Scientist: How does an antibody grip a site where basic side chains and exposed backbone lie beside a hydrophobic, partly aromatic patch? The target is a LexA repressor DNA-binding domain-containing protein from Cyanophyceae.

Its sequence is: MIIEFLKGDAPNFESCTRCQAETYEVVRGMLQERKRVKTSEILARLNLKSTAPYYSRLTHLQEKGYLRWGKAPTQATA

The starting antibody Fv is: VH: QVQLVQSGAEVKKPGASVKVSCKASGYTITDYNMHWVRQAPGQGLEWIGEFDADDNDANYNEKFKSKATMTVDTSTNTAYMELSSLRSEDTAVYYCASADDYVMPIAFDYWGQGTLVTVSS VL: DIQMTQSPSSLSASVGDRVTITCSASSSVALVYWYQQKPGKAPKLLIYDTSNLESGVPSRFSGSGSGTDYTFTISSLQPEDIATYYCQQNDVGTATFGQGTKVEIK

Colleague: It must pair the charges and polar groups while covering the patch. Every structure and outcome here is a computational prediction, not a measurement. H: and L: mark the binder's heavy and light chains, each numbered sequentially; unprefixed residues are the target's.

Scientist: In the opening round, how does L:Ala30→Val + L:Leu31→Gln fare against the starting design?

Colleague: It is predicted to fare worse. In CDR-L1, L:Ala30 sits against Thr51 and Tyr55, and L:Leu31 against Tyr55. The variant has no reliable pose, so the cause is unclear.

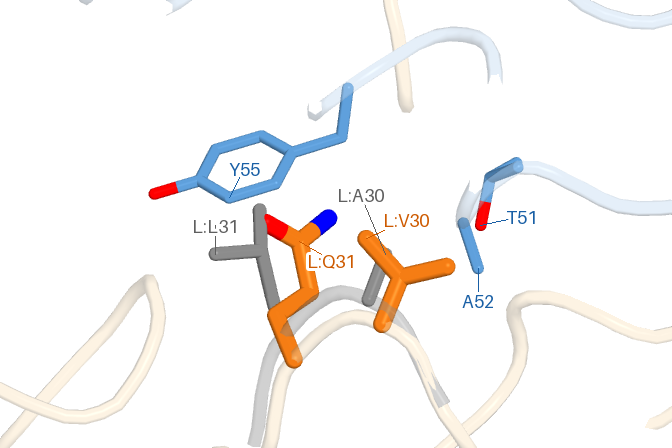
L:Ala30→Val + L:Leu31→Gln overlaid on the earlier pose near Thr51 and Tyr55, with old side chains gray, new ones orange and target residues blue. Here and below, any dashes link polar atoms that lie close in one sampled model; some don't hold up in repeat predictions, and the text doesn't count them.

Scientist: Is H:Tyr102→Ile + L:Ala30→Ser + L:Tyr48→Asp deleterious to binding?

Colleague: Yes, in the prediction. H:Tyr102 in CDR-H3 lies along Arg36, Val37 and Lys38, and framework L:Tyr48 meets Lys71. Both rings go, and no convincing pose emerges to show which change matters.

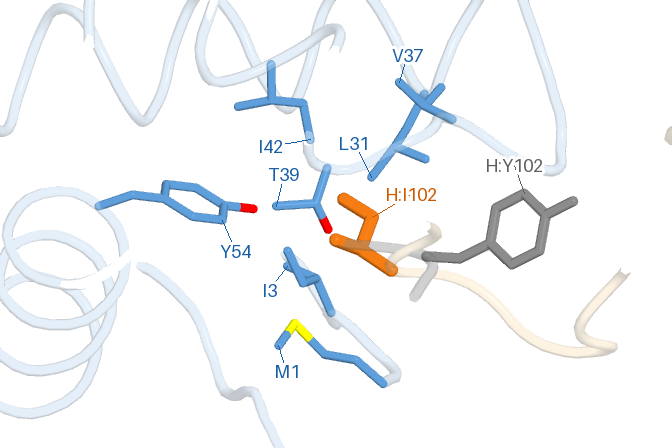
H:Tyr102→Ile with Met1, Val37 and Thr39.

Scientist: Could H:Ile106→Ser + L:Thr94→Ser give a tighter hold?

Colleague: Yes, a much tighter predicted hold, so both carry forward. H:Ile106 rests on Met1, which serine only grazes; L:94 in CDR-L3 makes no steady contact either way. H:Asp57 gains a salt bridge to Lys38, while H:Asp31 loses its bridge to Arg36. The smaller side chain may let CDR-H3 settle differently.

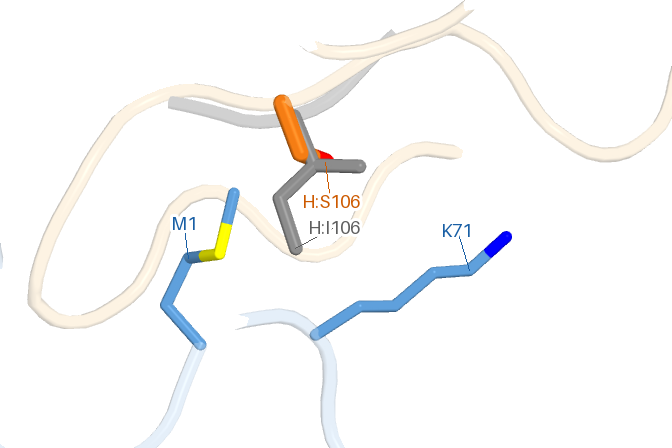
H:Ile106→Ser with Met1 and Lys71.

Scientist: Is H:Met104→Gly + H:Ser106→Phe a gain or a loss?

Colleague: Seemingly a large loss, as modelled. H:Met104 nestles among Met1, Thr51, Tyr54, Tyr55 and Trp69, where a flexible hydrophobic side chain suits the rings. Glycine probably leaves that space unfilled, and the phenylalanine finds no lasting contact.

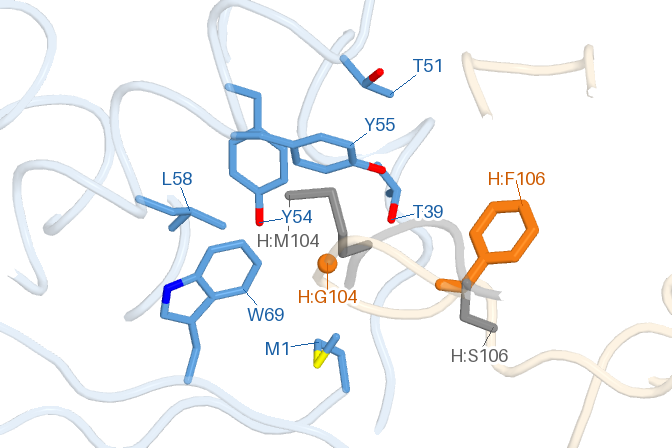
H:Met104→Gly + H:Ser106→Phe with Met1, Tyr54, Tyr55 and Trp69.

Scientist: Suppose H:Val103→Met + H:Pro105→His were present. Would the binder be poorer?

Colleague: Yes, far poorer by prediction, with no dependable pose. H:Val103 touches Met1 and Ile3 while its backbone hydrogen-bonds to Val37, Thr39 and Tyr54; H:Pro105 rests on Thr39 and Thr51. Larger, more flexible replacements may unsettle this loop.

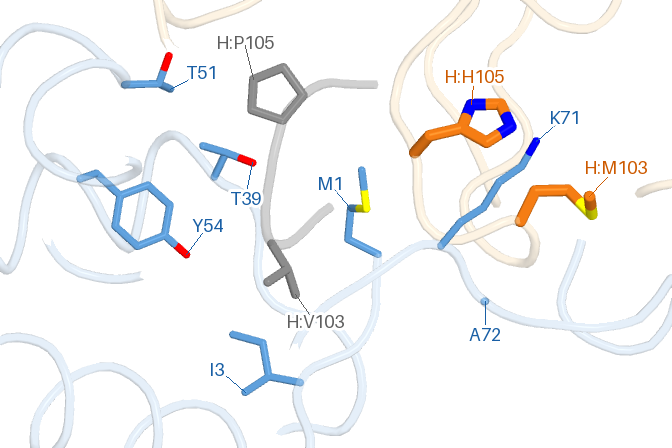
H:Val103→Met + H:Pro105→His overlaid on the earlier pose near Ile3, Thr39 and Thr51.

Scientist: How does H:Tyr102→Asp + H:Asp109→Met fare against the best design so far?

Colleague: Far worse in the model, which cannot place it confidently. The changes remove the ring along Arg36 to Lys38 and the acid pairing with Lys71. An aspartate offered to that basic loop evidently fails to compensate.

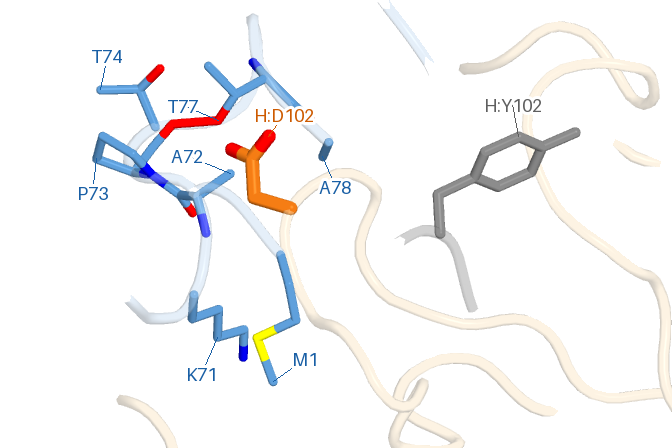
H:Tyr102→Asp overlaid on the earlier pose, with Met1 and Lys71.

Scientist: Is H:Asn56→Ser + H:Asp101→Gln deleterious?

Colleague: No, it is predicted to be advantageous, and both stay. H:56 in CDR-H2 has no steady contact before or after. H:Gln101 keeps the hydrogen bond to Thr39 and adds a backbone-to-backbone one. H:Asp31 regains its bridge to Arg36, and H:Asp54 replaces H:Asp57 at Lys38. Dropping one charge from this acidic surface may help the others pair.

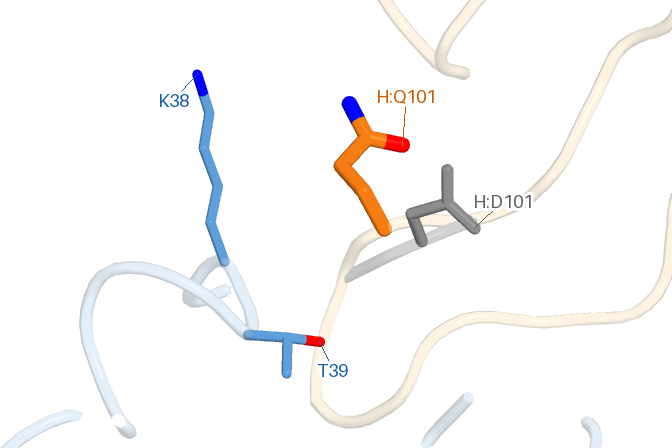
H:Asp101→Gln with Lys38 and Thr39.

Scientist: Could H:Asp100→Glu + L:Tyr48→Leu tighten the hold?

Colleague: No, the computed hold is looser. H:Asp100 hydrogen-bonds to the backbone of Met1; glutamate, perhaps too long, only brushes that residue. The leucine also gives up tyrosine's contact with Lys71.

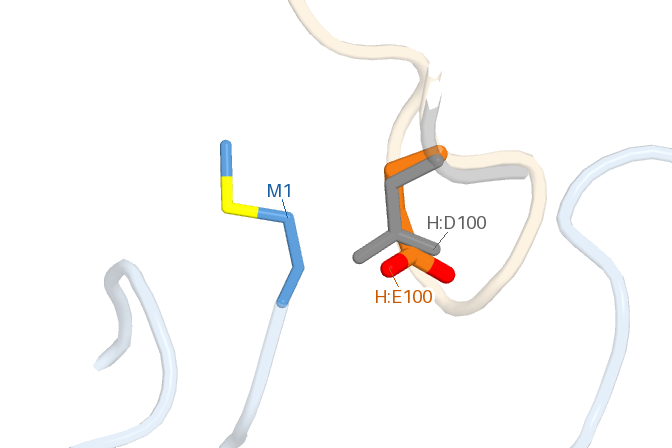
H:Asp100→Glu with Met1.

Scientist: Would you call H:Asp31→Phe + H:Tyr102→His a gain or a loss?

Colleague: A large predicted loss, without a trustworthy pose. Phenylalanine in CDR-H1 cannot form aspartate's salt bridge to Arg36, and histidine offers the same target loop a smaller, more polar ring.

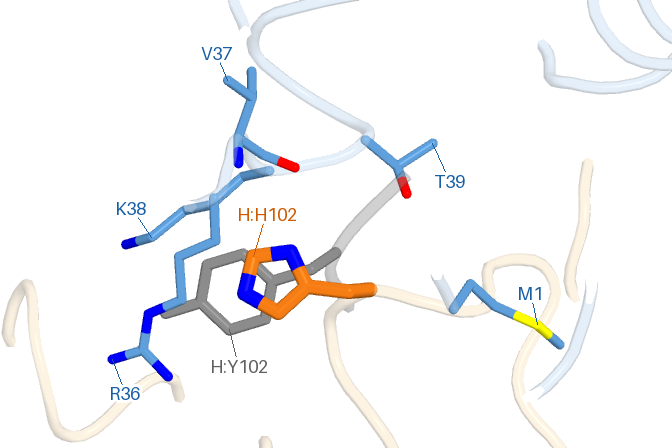
H:Tyr102→His overlaid on the earlier pose near Arg36, Val37 and Lys38.

Scientist: With H:Tyr102→Asn + H:Asp109→Arg + L:Asp91→His, would binding be poorer?

Colleague: Yes, much poorer in the model, and the binder docks differently. H:Asn102 meets Arg34 and Lys35 instead of tyrosine's usual partners. L:His91 bonds to Glu4, abandoning aspartate's hydrogen bonds to Thr51. H:Asp109 only skims Lys71 beforehand, and the arginine has no steady partner.

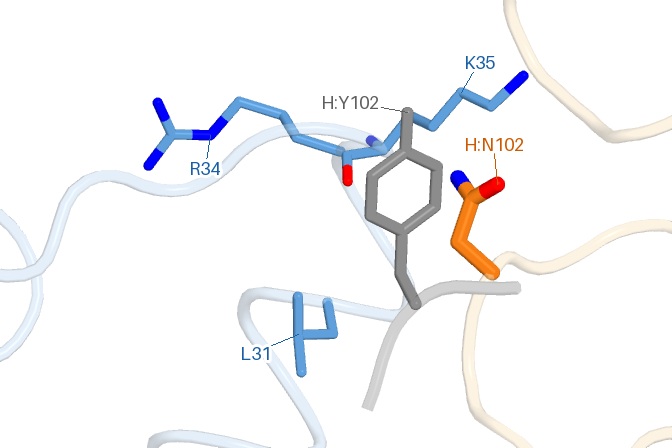
H:Tyr102→Asn near Arg34 and Lys35, with the old binder overlaid on the new pose.

Scientist: How does H:Tyr102→Asn + L:Leu31→Phe fare?

Colleague: Far worse, by prediction, with no credible pose. Asparagine lacks tyrosine's broad face for Arg36 to Lys38, and phenylalanine puts more bulk beside Tyr55; either could be responsible.

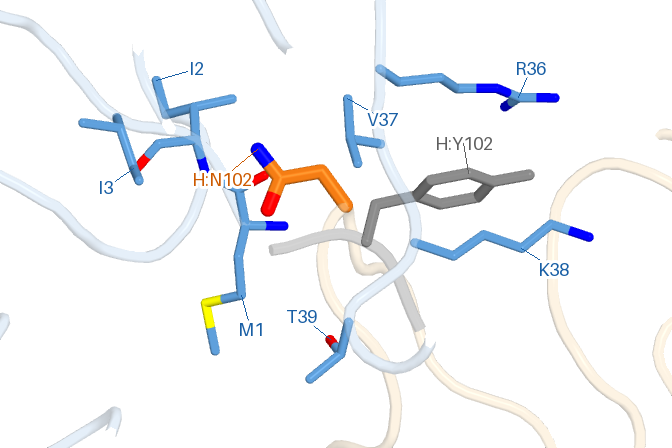
H:Tyr102→Asn overlaid on the earlier pose near Arg36, Val37 and Lys38.

Scientist: Is H:Val103→Tyr + L:Asp91→His deleterious?

Colleague: Yes, severely so in the prediction. The tyrosine keeps valine's backbone bonds and also reaches Ile2, Leu31, Arg36 and Val37, but H:Met104 loses Met1. L:His91 still bonds to Thr51, yet loses aspartate's bond to its backbone and the packing there and on Ser50. The added surface apparently cannot repay those losses.

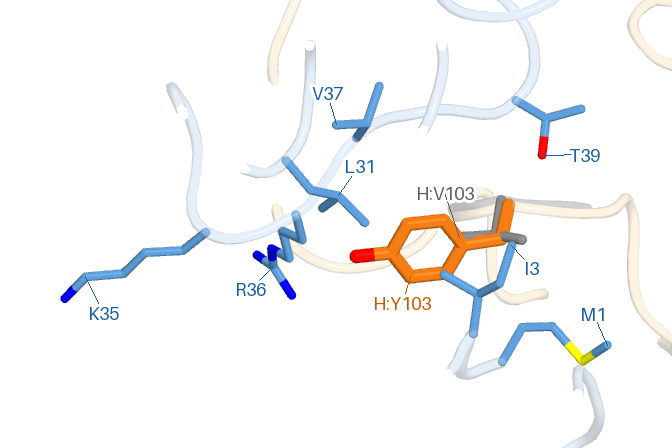
H:Val103→Tyr with Met1, Ile3, Leu31 and Val37.

Scientist: Could H:Tyr102→Lys + L:Ala30→Ile give a tighter hold?

Colleague: No, a far looser one is expected, and the pose is uncertain. Lysine brings positive charge toward Arg36 and Lys38, while isoleucine may crowd Thr51 and Tyr55.

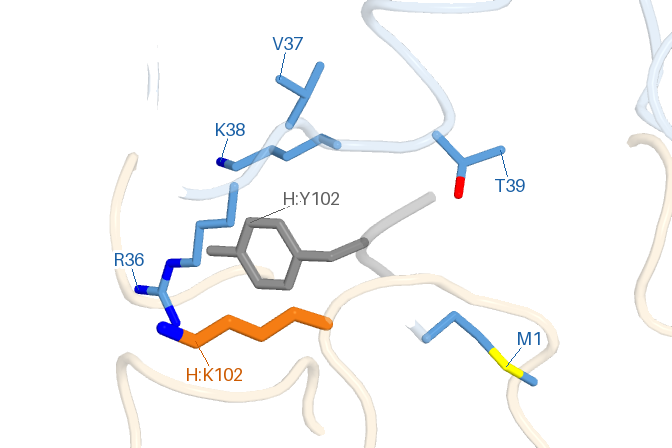
H:Tyr102→Lys overlaid on the earlier pose near Arg36 and Lys38.

Scientist: Is H:Tyr102→Thr + L:Ser28→Ile a gain or a loss?

Colleague: Seemingly a large loss, as computed. Threonine retains Arg36 and Val37 but misses Lys38. H:Asp31 and H:Asp54 lose their salt bridges, though H:Asp57 gains one. L:28 hardly reaches Ala52 either way, so the missing ring is the likelier cause.

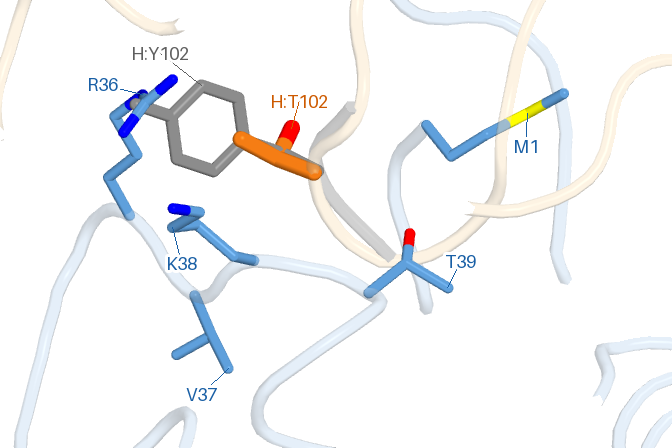
H:Tyr102→Thr with Arg36, Val37 and Lys38.

Scientist: Suppose H:Gln101→Asp + H:Ser106→Ile were present. Would the binder be poorer?

Colleague: Yes, far poorer by prediction. Both restore starting residues. Aspartate adds a hydrogen bond to Thr39 and isoleucine lies against Met1 and Lys71, but H:Asp54 loses Lys38 and H:Met104 trades Thr51 for Leu58. The contacts hardly explain so large a drop, which suggests that at least one of H:Gln101 and H:Ser106 matters.

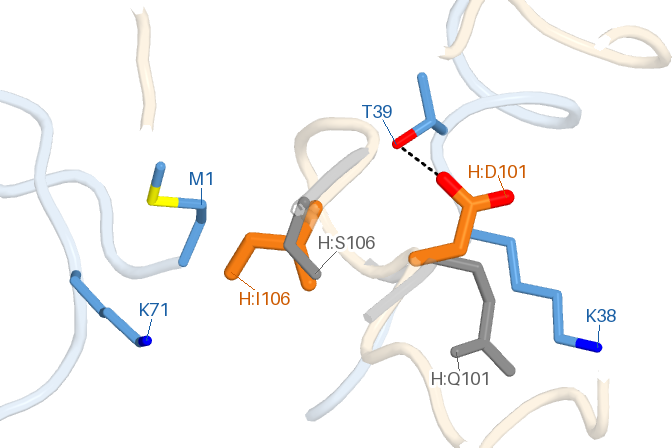
H:Gln101→Asp + H:Ser106→Ile with Met1, Lys38, Thr39 and Lys71.

Scientist: How does L:Leu31→Gln + L:Val32→Leu + L:Tyr48→Gly fare?

Colleague: It is predicted to fare better, and all three are kept. L:Gln31 extends leucine's contact with Tyr55 to Trp69. L:32 stays out of steady contact, and glycine gives up Lys71, perhaps making room for neighboring L:Asp49, which now hydrogen-bonds to Tyr55. H:Asp54 switches to Arg36 and H:Asp57 takes Lys38. The same glutamine appears in round one's weaker variant, so context seems to matter.

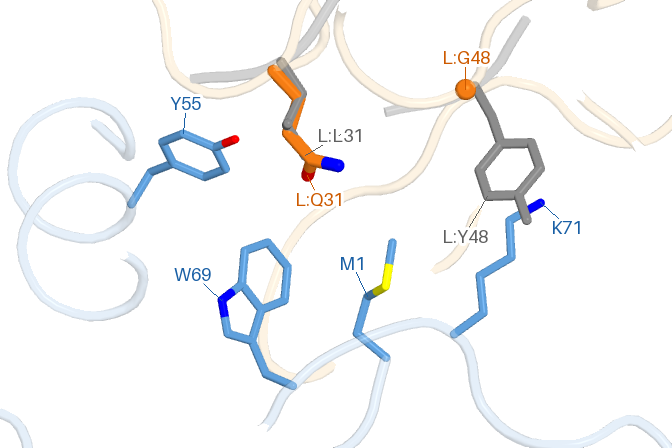
L:Leu31→Gln + L:Tyr48→Gly with Tyr55, Trp69 and Lys71.

Scientist: Is H:Tyr102→Ile + H:Val103→Asn deleterious?

Colleague: Yes, strongly in the model, with no reliable pose. H:Tyr102 by now also hydrogen-bonds to Arg36 and, through its backbone, to Met1. Isoleucine lacks its ring and hydroxyl, and asparagine puts a polar group where valine meets hydrophobic Met1 and Ile3.

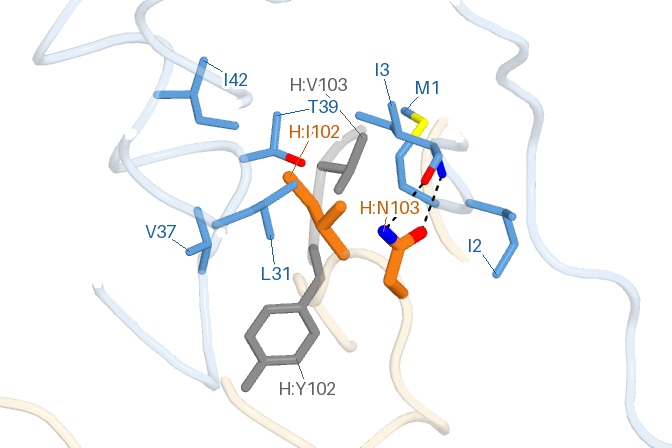
H:Tyr102→Ile + H:Val103→Asn with Met1, Ile3 and Val37.

Scientist: Which design is best overall?

Colleague: The one from round sixteen, predicted to bind far better than the start, with a confidently modelled interface. It carries H:Asn56→Ser + H:Asp101→Gln + H:Ile106→Ser + L:Leu31→Gln + L:Val32→Leu + L:Tyr48→Gly + L:Thr94→Ser.

Its sequence is: VH: QVQLVQSGAEVKKPGASVKVSCKASGYTITDYNMHWVRQAPGQGLEWIGEFDADDSDANYNEKFKSKATMTVDTSTNTAYMELSSLRSEDTAVYYCASADQYVMPSAFDYWGQGTLVTVSS VL: DIQMTQSPSSLSASVGDRVTITCSASSSVAQLYWYQQKPGKAPKLLIGDTSNLESGVPSRFSGSGSGTDYTFTISSLQPEDIATYYCQQNDVGSATFGQGTKVEIK

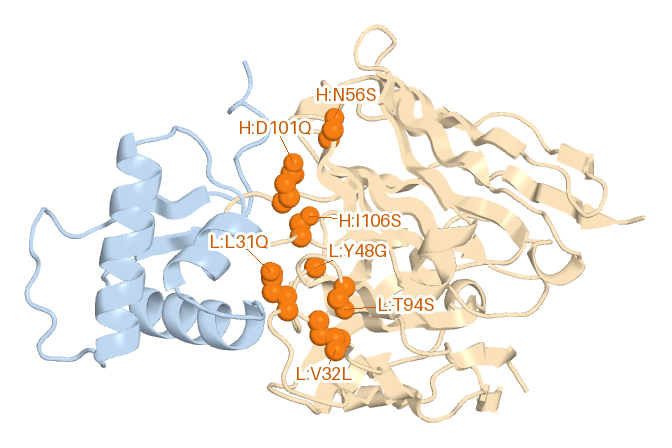
The final complex, with the target pale blue, the binder pale orange and side chains differing from the start as orange spheres.

Scientist: So what does this target want from a binder?

Colleague: The predictions favor a CDR-H3 whose backbone bonds to Met1, Val37 and Thr39, with tyrosine at H:102 along the basic loop, compact valine at H:103, methionine at H:104 among the aromatic rings, and proline at H:105. Around it they favor acids: H:Asp31 and H:Asp54 for Arg36; H:Asp52, H:Asp55 and H:Asp57 for Lys38; H:Asp109 and L:Glu54 for Lys71. Short aspartates at H:100 and L:91 suit the backbone of Met1 and Thr51, while L:Ala30, L:Gln31 and L:Asp49 surround Tyr55.

They disfavor replacing H:Tyr102, stripping H:Met104, or adding bulk at H:103, H:106 or L:30. Since changes always come in combination, each preference is an inference, but extra contact alone does not reliably improve predicted binding.